How does a binder get a grip on a surface that mixes aromatic rings, histidines and charges of both signs? Greasy side chains suit the rings, but any polar group they bury gives up water and needs a new partner. That is the problem a nanobody faces here on YfiT, a putative metal-dependent hydrolase from Planctomycetota.

Target sequence: MDRALIDAYESAPAKLRAAAAGLTREELTARPGPGAWSILEVVSHIADSDAISIDRMKRIVTEDNPPLLYANETAYVARLFTHDQDLEDALTLLEVGRRQWARVLRRLPDDAFTRTGTHNRRGTVTLGMLVGDYIAHIDEHLTFIHGKRANLGKPV

Starting nanobody: QVQLVESGGGLVQPGGSLRLSCAASGFTVSNRALTWVRQAPGKGPEWIAEIAVDGSINRDDSTKGRFTISRDNAKNTLYLQMTSLKPEDTALYYCTAPREHSLDDDIEGAYRGPGTQVTVSS

Predicted complex (target, then binder):
Amino acid sequence: MDRALIDAYESAPAKLRAAAAGLTREELTARPGPGAWSILEVVSHIADSDAISIDRMKRIVTEDNPPLLYANETAYVARLFTHDQDLEDALTLLEVGRRQWARVLRRLPDDAFTRTGTHNRRGTVTLGMLVGDYIAHIDEHLTFIHGKRANLGKPV
Amino acid sequence: QVQLVESGGGLVQPGGSLRLSCAASGFTVSNRALTWVRQAPGKGPEWIAEIAVDGSINRDDSTKGRFTISRDNAKNTLYLQMTSLKPEDTALYYCTAPREHSLDDDIEGAYRGPGTQVTVSS
């Protein structure tokens, strides 16, 4: 794994913070259409997904090929009162969580990134794949947030 | 690339049944976990059920026992069999498939279809 990815992993939450900046509560909670989340729901989802990812990565490092359980993250958004959440709380959790974990990742030997876990839906994954996947996860949602901001008349 | 097209919605009386279909193209339905989601007017998306690559099924408790997810690999199609329909089941129903890098159910980051309307009148 290219160790520059650890820097990209740790720095990615700042892009999400910038993308969500300067919006009113009404704008943050606006759903643009059927099947689409509000910006607050997207940010809350990313924070929830990231907490799950860090637990998975810790287990891959500390156990031999641990089982990794599927998470119904859509149900988290739908059932956990997501529009009552605070944007800053979600962003802070995400930033602090990745900062702490990146500190660990930088200390790992190169061969740690080939360690595996078995996801009960996707099969075998490596620590290195998860680092890349969670960088891509933020980048994909940034694209959707940019679209939502354009629809609100507040592009970044 | 990936497309999902839902059908089979309509107007039905309380207590009635419907079978929804989700025709997939650009991937094989047995190679990805597939999910049914619904959205009522003014509400956020609500996860209903999932069929995993290995065929295992997870269902939301609120519709458990009334709604059944299945797939037909030969037709590359996902189904939702709904029974004992209630007015609160009125919603736009659509299916989702994860993107290549997604491990879990992330409806916003997922491929999805335009949906099929189910209306349960009373």

All the structures and outcomes below are computed, with each design judged at its predicted interface, and none is measured. Numbering runs sequentially along each chain rather than by an antibody scheme. Mutations are always in the binder, whose recognition loops are CDR1, CDR2 and CDR3.

## Design 1: I107T

Problem: The starting nanobody has no reliable predicted position on the target, so its contacts are unknown. What does I107T, a smaller and more polar side chain in CDR3, do?

Solution: It scores below the start. Its placement is also uncertain, leaving no structural explanation.

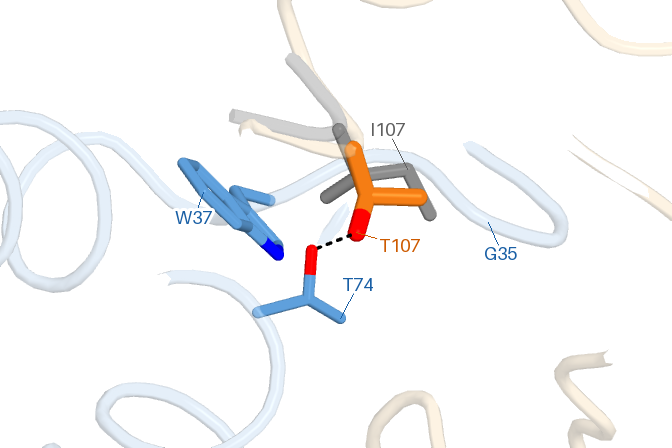
I107T near target Gly35, Trp37 and Thr74, with the old side chain gray, the new one orange and target residues blue. These views use one predicted model apiece and draw its polar contacts as dashes; the description keeps to bonds found in a majority of the models.

## Design 2: A33E+E108Y

Problem: A33E+E108Y adds an acid to CDR1 and trades one in CDR3 for an aromatic ring. How does it compare with the start?

Solution: The calculation disfavors the pair. No dependable pose emerges, and neither mutation can be singled out.

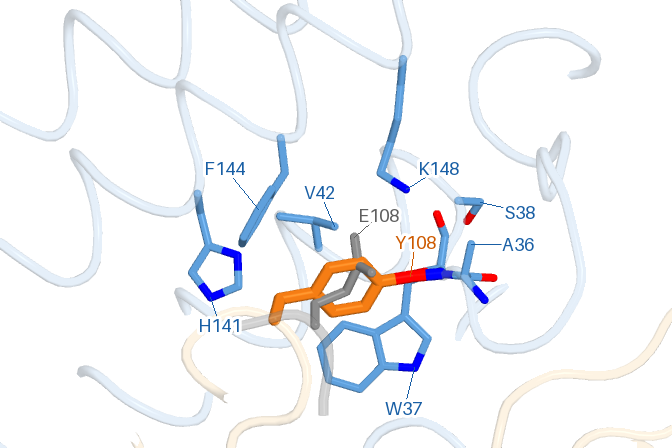
E108Y near target Trp37, His141, Phe144 and Lys148.

## Design 3: D104S+D106S

Problem: What if D104S+D106S replaces two CDR3 acids with small, neutral serines?

Solution: This is expected to hurt relative to the start, though the model is too uncertain to say why.

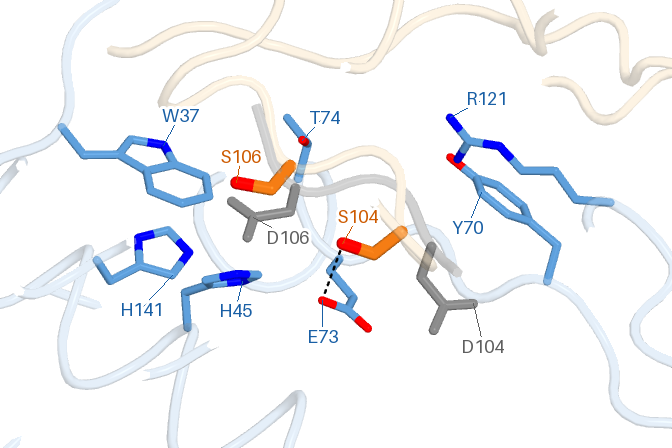
D104S+D106S near target His45, Glu73, Arg121 and His141.

## Design 4: R99H+D106Y

Problem: R99H+D106Y swaps two opposite charges in CDR3 for rings. How does that fare?

Solution: It scores below the start, with its position on the target unresolved.

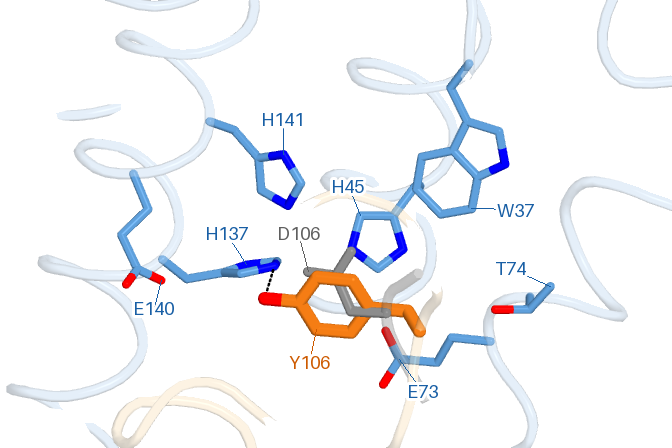
D106Y near target Trp37, His45, His137 and His141.

## Design 5: D105E+D106G

Problem: D105E+D106G lengthens one CDR3 acid and removes its neighbor's side chain. What follows?

Solution: The calculation favors the start over this pair, which offers no trustworthy contacts to interpret.

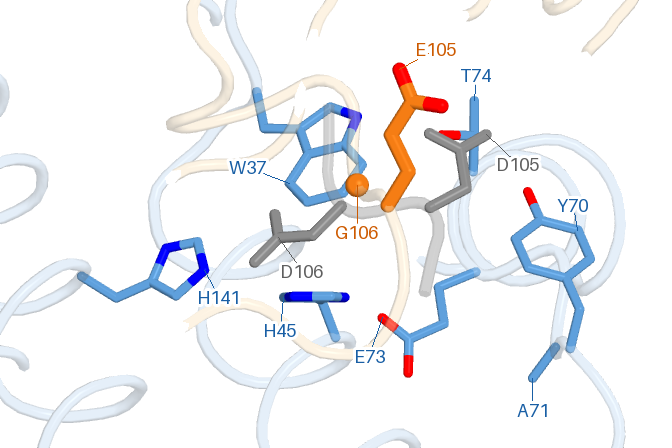
D105E+D106G near target His45, Tyr70, Glu73 and Thr74.

## Design 6: S102R+I107L

Problem: S102R+I107L adds a positive charge to CDR3 and moves a side-chain branch. Does it matter?

Solution: The design scores about level with the start and has no settled pose. The start remains the best design so far.

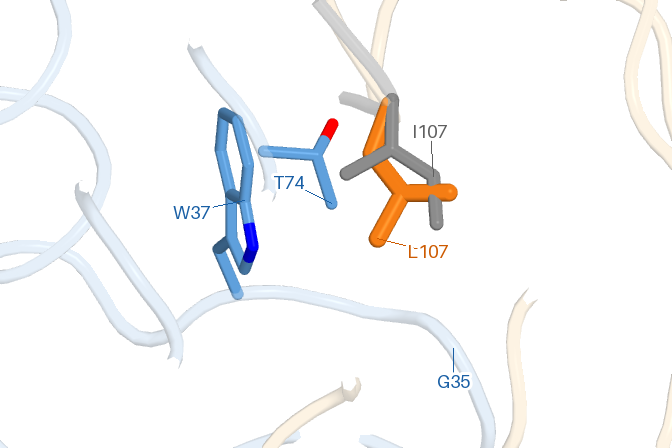
I107L near target Gly35, Trp37 and Thr74.

## Design 7: G109L

Problem: What happens when G109L puts a hydrophobic side chain in place of a flexible CDR3 glycine?

Solution: It scores above the start and is carried forward. The nanobody now has a credible pose, with Leu109 resting against the target's helical Glu140, His141 and Phe144. Leucine probably supplies an anchor that glycine cannot, and may also restrain the loop.

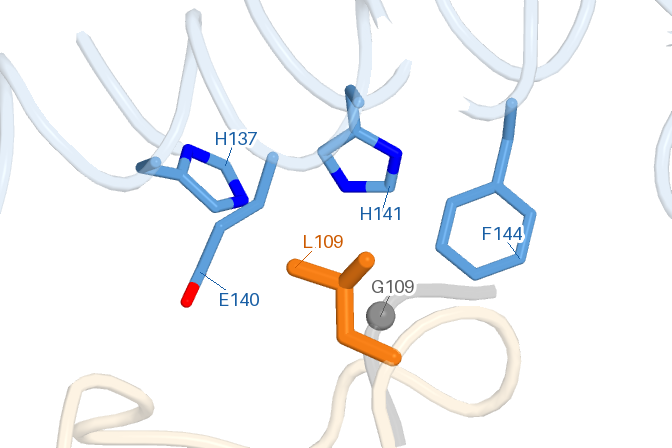
G109L near target His137, Glu140, His141 and Phe144.

## Design 8: A33W+N58D

Problem: Binder Ala33 in CDR1 and Asn58 in CDR2 only graze target Arg121. What does A33W+N58D do?

Solution: It is predicted to stabilize the complex greatly and becomes the best design so far. Binder Trp33 lies against target Tyr70 and Arg121, and the backbone of binder His101 gains a hydrogen bond to target Arg122. Binder Asp58 makes no lasting contact. The broad tryptophan ring looks the likelier contributor, but neither mutation is tested alone.

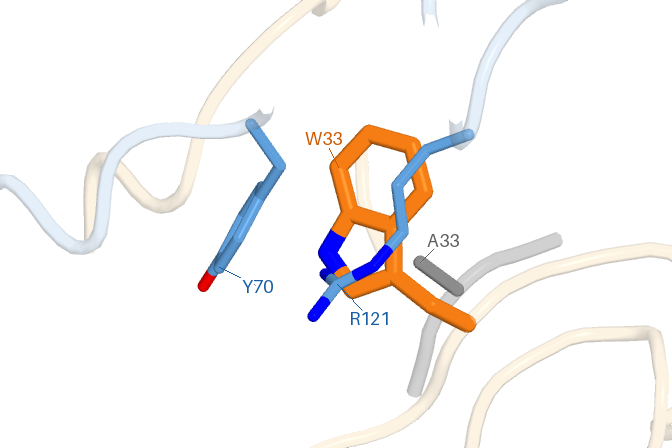
A33W near target Tyr70 and Arg121.

## Design 9: D106A

Problem: Binder Asp106 touches target Trp37 and hydrogen-bonds to His45, His137 and His141, but sits near the like charge of target Glu73. How does removing its acid with D106A turn out?

Solution: The mutation is disfavored. Alanine only brushes the target and the histidine bonds vanish, alongside some contact shifts elsewhere. Those bonds apparently outweigh any repulsion from Glu73.

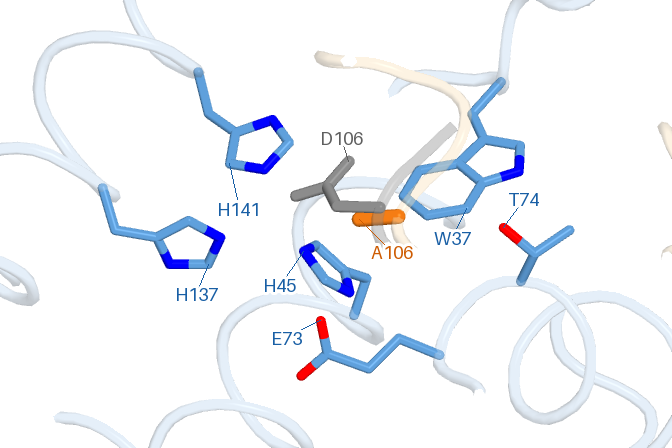
D106A near target His45, Glu73, His137 and His141.

## Design 10: I107L

Problem: Binder Ile107 nestles against target Trp37 and Thr74, with a backbone hydrogen bond to the latter. What does I107L do on its own?

Solution: It scores below the best design so far. Leucine keeps the Thr74 contacts but loses Trp37, and binder Glu108 loses a hydrogen bond to that tryptophan's backbone. Isoleucine's shape seems to seat this stretch better.

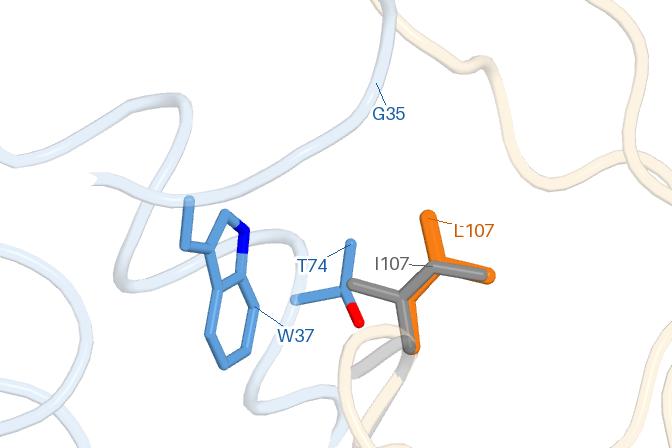
I107L beside target Gly35, Trp37 and Thr74.

## Design 11: H101E+I107H

Problem: Binder His101 bonds through its backbone to target Arg122, while binder Ile107 meets target Trp37 and Thr74. What comes of H101E+I107H?

Solution: The pair is expected to hurt. His107 keeps both partners and adds a hydrogen bond to the backbone of target Gly35. However, Glu101 scarcely reaches Arg122, and binder Asp106 loses its packing against Trp37. The losses may outweigh the new bond, and either mutation could be responsible.

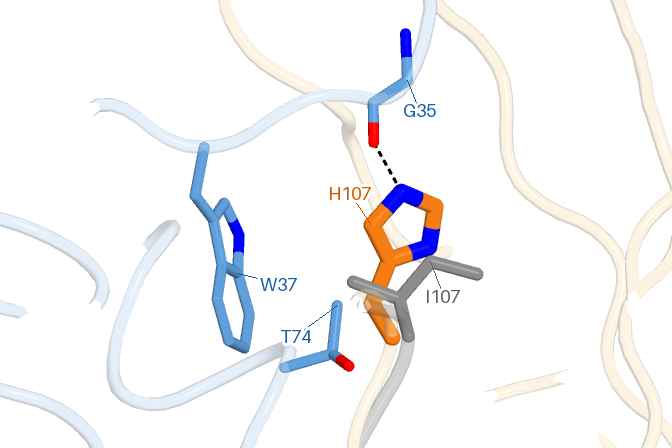
I107H near target Gly35, Trp37 and Thr74.

## Design 12: A52F+D105L

Problem: Binder Ala52 in CDR2 just skims target Arg121. Binder Asp105 touches target Tyr70, hydrogen-bonds to Thr74, and pairs its backbone with those of Ala71, Glu73 and Thr74. How does the more hydrophobic A52F+D105L fare?

Solution: The calculation strongly favors it, and both mutations are carried forward. Phe52 packs against target Tyr70 and Arg121, while Leu105 keeps the backbone bonds and fits against target Tyr70, Asn72 and Thr74. Among other shifts, Arg121 switches its salt bridge from binder Glu50 to binder Asp54. Fuller packing around Tyr70 plausibly explains the gain, although the credit cannot be divided.

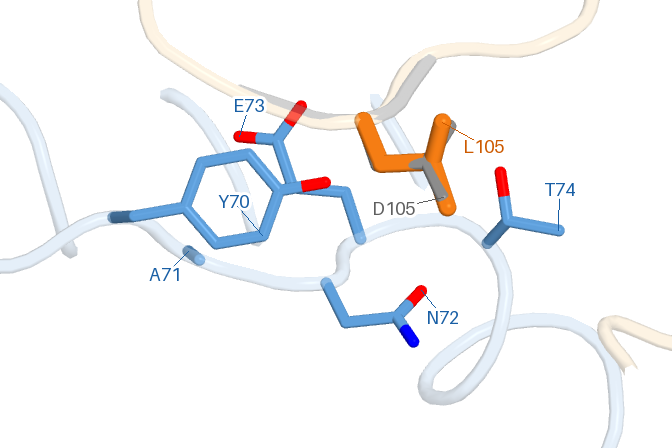
D105L near target Tyr70, Ala71, Asn72, Glu73 and Thr74.

## Design 13: L105I

Problem: Binder Leu105 lies against target Tyr70, Asn72 and Thr74. What if L105I moves its branch closer to the backbone?

Solution: The design scores far below the best design so far. The backbone bonds survive, but packing against Thr74 goes. Binder Trp33 and Glu50 also stop packing against Tyr70, and binder Asp54 loses its salt bridge. The earlier branch may fit poorly enough to shift neighboring loops.

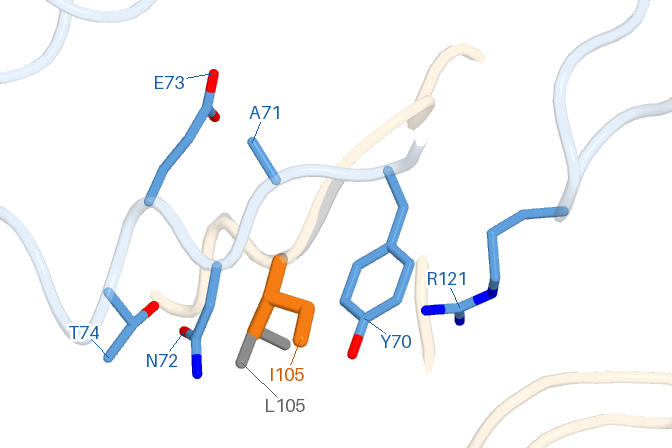
L105I near target Tyr70, Asn72, Thr74 and Arg121.

## Design 14: E108I

Problem: Binder Glu108 sits against target Trp37, His141 and Phe144 and forms a salt bridge with Lys148. How does the nonpolar E108I do among these rings?

Solution: It is predicted to destabilize the complex. Isoleucine keeps the ring contacts and adds target Ala36, but this apparently does not repay the lost salt bridge.

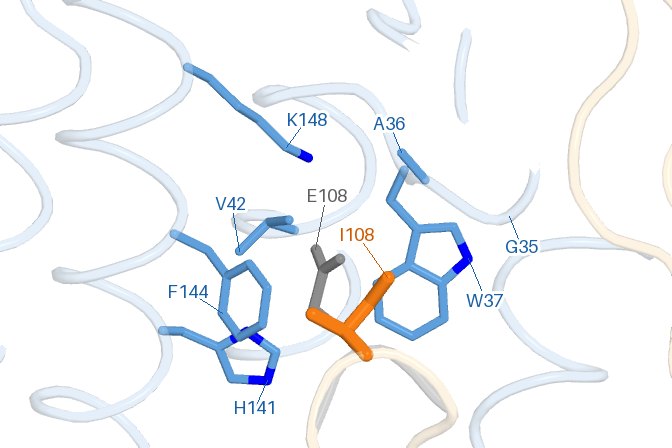
E108I near target Ala36, Trp37, His141, Phe144 and Lys148.

## Design 15: E108L

Problem: E108L offers another hydrocarbon shape where binder Glu108 meets the target's rings and Lys148. What is the result?

Solution: Leucine scores below glutamate. It touches the same rings without pairing with the lysine, which again suggests that the charge matters.

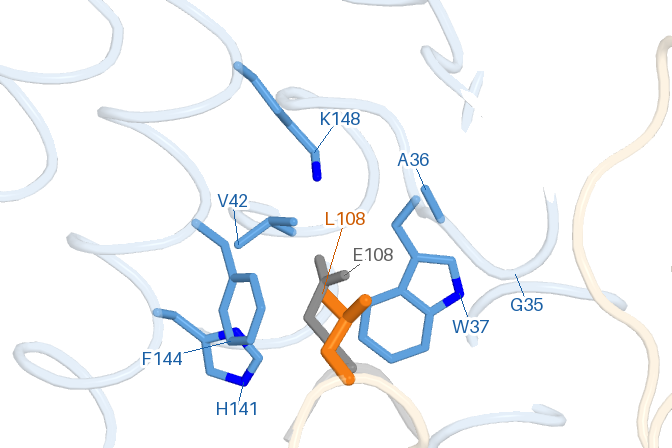
E108L near target Trp37, His141, Phe144 and Lys148.

## Design 16: E108R

Problem: E108R keeps a long, charged side chain at the position facing target Lys148 but reverses its sign. What happens?

Solution: It is strongly disfavored, and the nanobody can no longer be placed with confidence. Repulsion from the lysine or excess bulk could explain this, but there are no contacts to check.

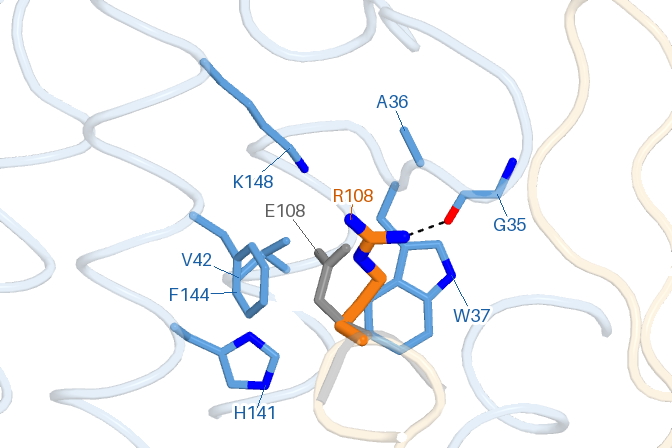
E108R near target Trp37, His141, Phe144 and Lys148.

## Design 17: L105S

Problem: Binder Leu105 combines backbone bonds with packing against target Tyr70, Asn72 and Thr74. What does the small, polar L105S do?

Solution: It is expected to hurt. Serine touches Asn72 and hydrogen-bonds to Thr74, but loses Tyr70 and keeps its backbone pairing only with target Ala71. Leucine's bulk probably helps hold the backbones together. The steeper penalty for isoleucine suggests that a misfitting shape costs more than a gap.

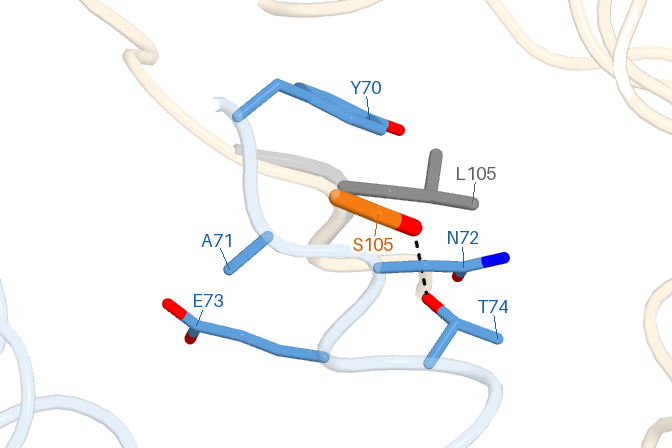
L105S near target Tyr70, Ala71, Asn72 and Thr74.

## Design 18: L103W+D104Y

Problem: Binder Leu103 leans on target His119 and Arg122. Binder Asp104, though close to target Glu73, forms a salt bridge with Arg56 and a hydrogen bond to the backbone of Ala71. How do the large rings of L103W+D104Y fare?

Solution: They are predicted to destabilize the complex severely. Trp103 reaches further, to target Val125, Leu130, Asp133 and Tyr134, and Tyr104 meets target His45, Glu73 and His137. Yet the salt bridges to target Arg56 and Arg121 disappear, and binder Leu105 loses its backbone bond to Ala71 and its packing against target Asn72. The new contacts seem to displace more valuable ones, though the two mutations are not separated.

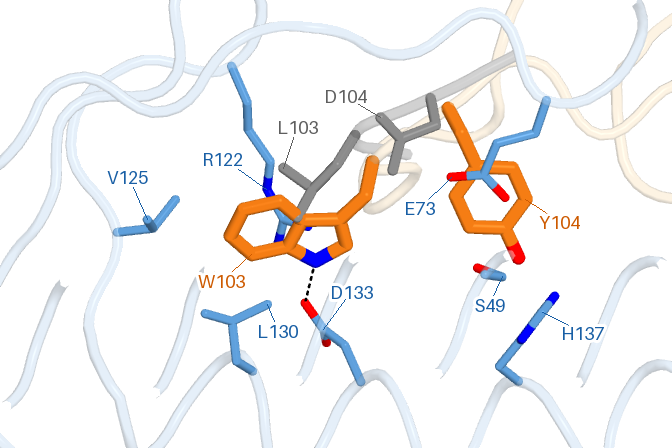
L103W+D104Y near target Glu73, Arg122, Leu130, Asp133 and His137.

## The best design and its lessons

Design 12 ranks highest overall. It carries A33W+A52F+N58D+D105L+G109L, scores far above the start and has a confidently predicted interface.

Its sequence: QVQLVESGGGLVQPGGSLRLSCAASGFTVSNRWLTWVRQAPGKGPEWIAEIFVDGSIDRDDSTKGRFTISRDNAKNTLYLQMTSLKPEDTALYYCTAPREHSLDLDIELAYRGPGTQVTVSS

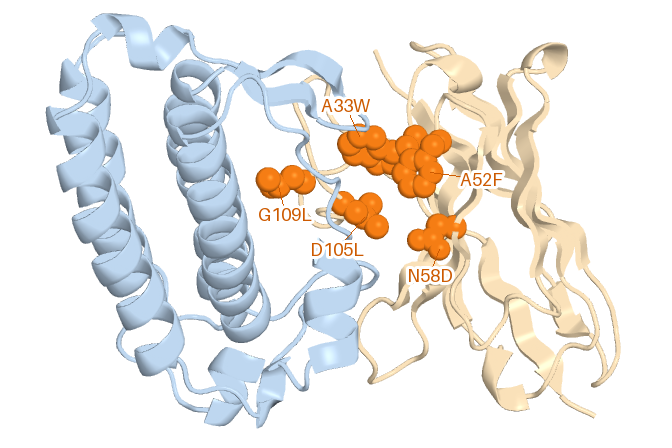
The whole final complex, with the target pale blue, the binder pale orange and side chains that differ from the start as orange spheres.

The predictions favor a CDR3 that alternates acids with hydrophobic side chains. Binder Asp104 pairs with target Arg56, binder Asp106 with the target's histidine cluster, and binder Glu108 with target Lys148. Single mutations support the last two, while Asp104 is only ever changed as part of a pair.

Around those acids, the calculation is particular about shape. It prefers leucine at binder position 105, along the target stretch from Tyr70 to Thr74, and isoleucine at 107, against target Trp37 and Thr74. It also favors leucine over glycine at 109, on the helix bearing target Phe144. Outside CDR3, the favored designs place binder Trp33 and Phe52 against target Tyr70 and Arg121, though each arrives with a second mutation.

The predictions argue against neutralizing binder Asp106 or Glu108, and especially against arginine at 108 or bulky rings at both 103 and 104. They also warn against treating leucine and isoleucine as interchangeable. On this target, added packing is favored when the loop's charge pairs and backbone bonds stay in place.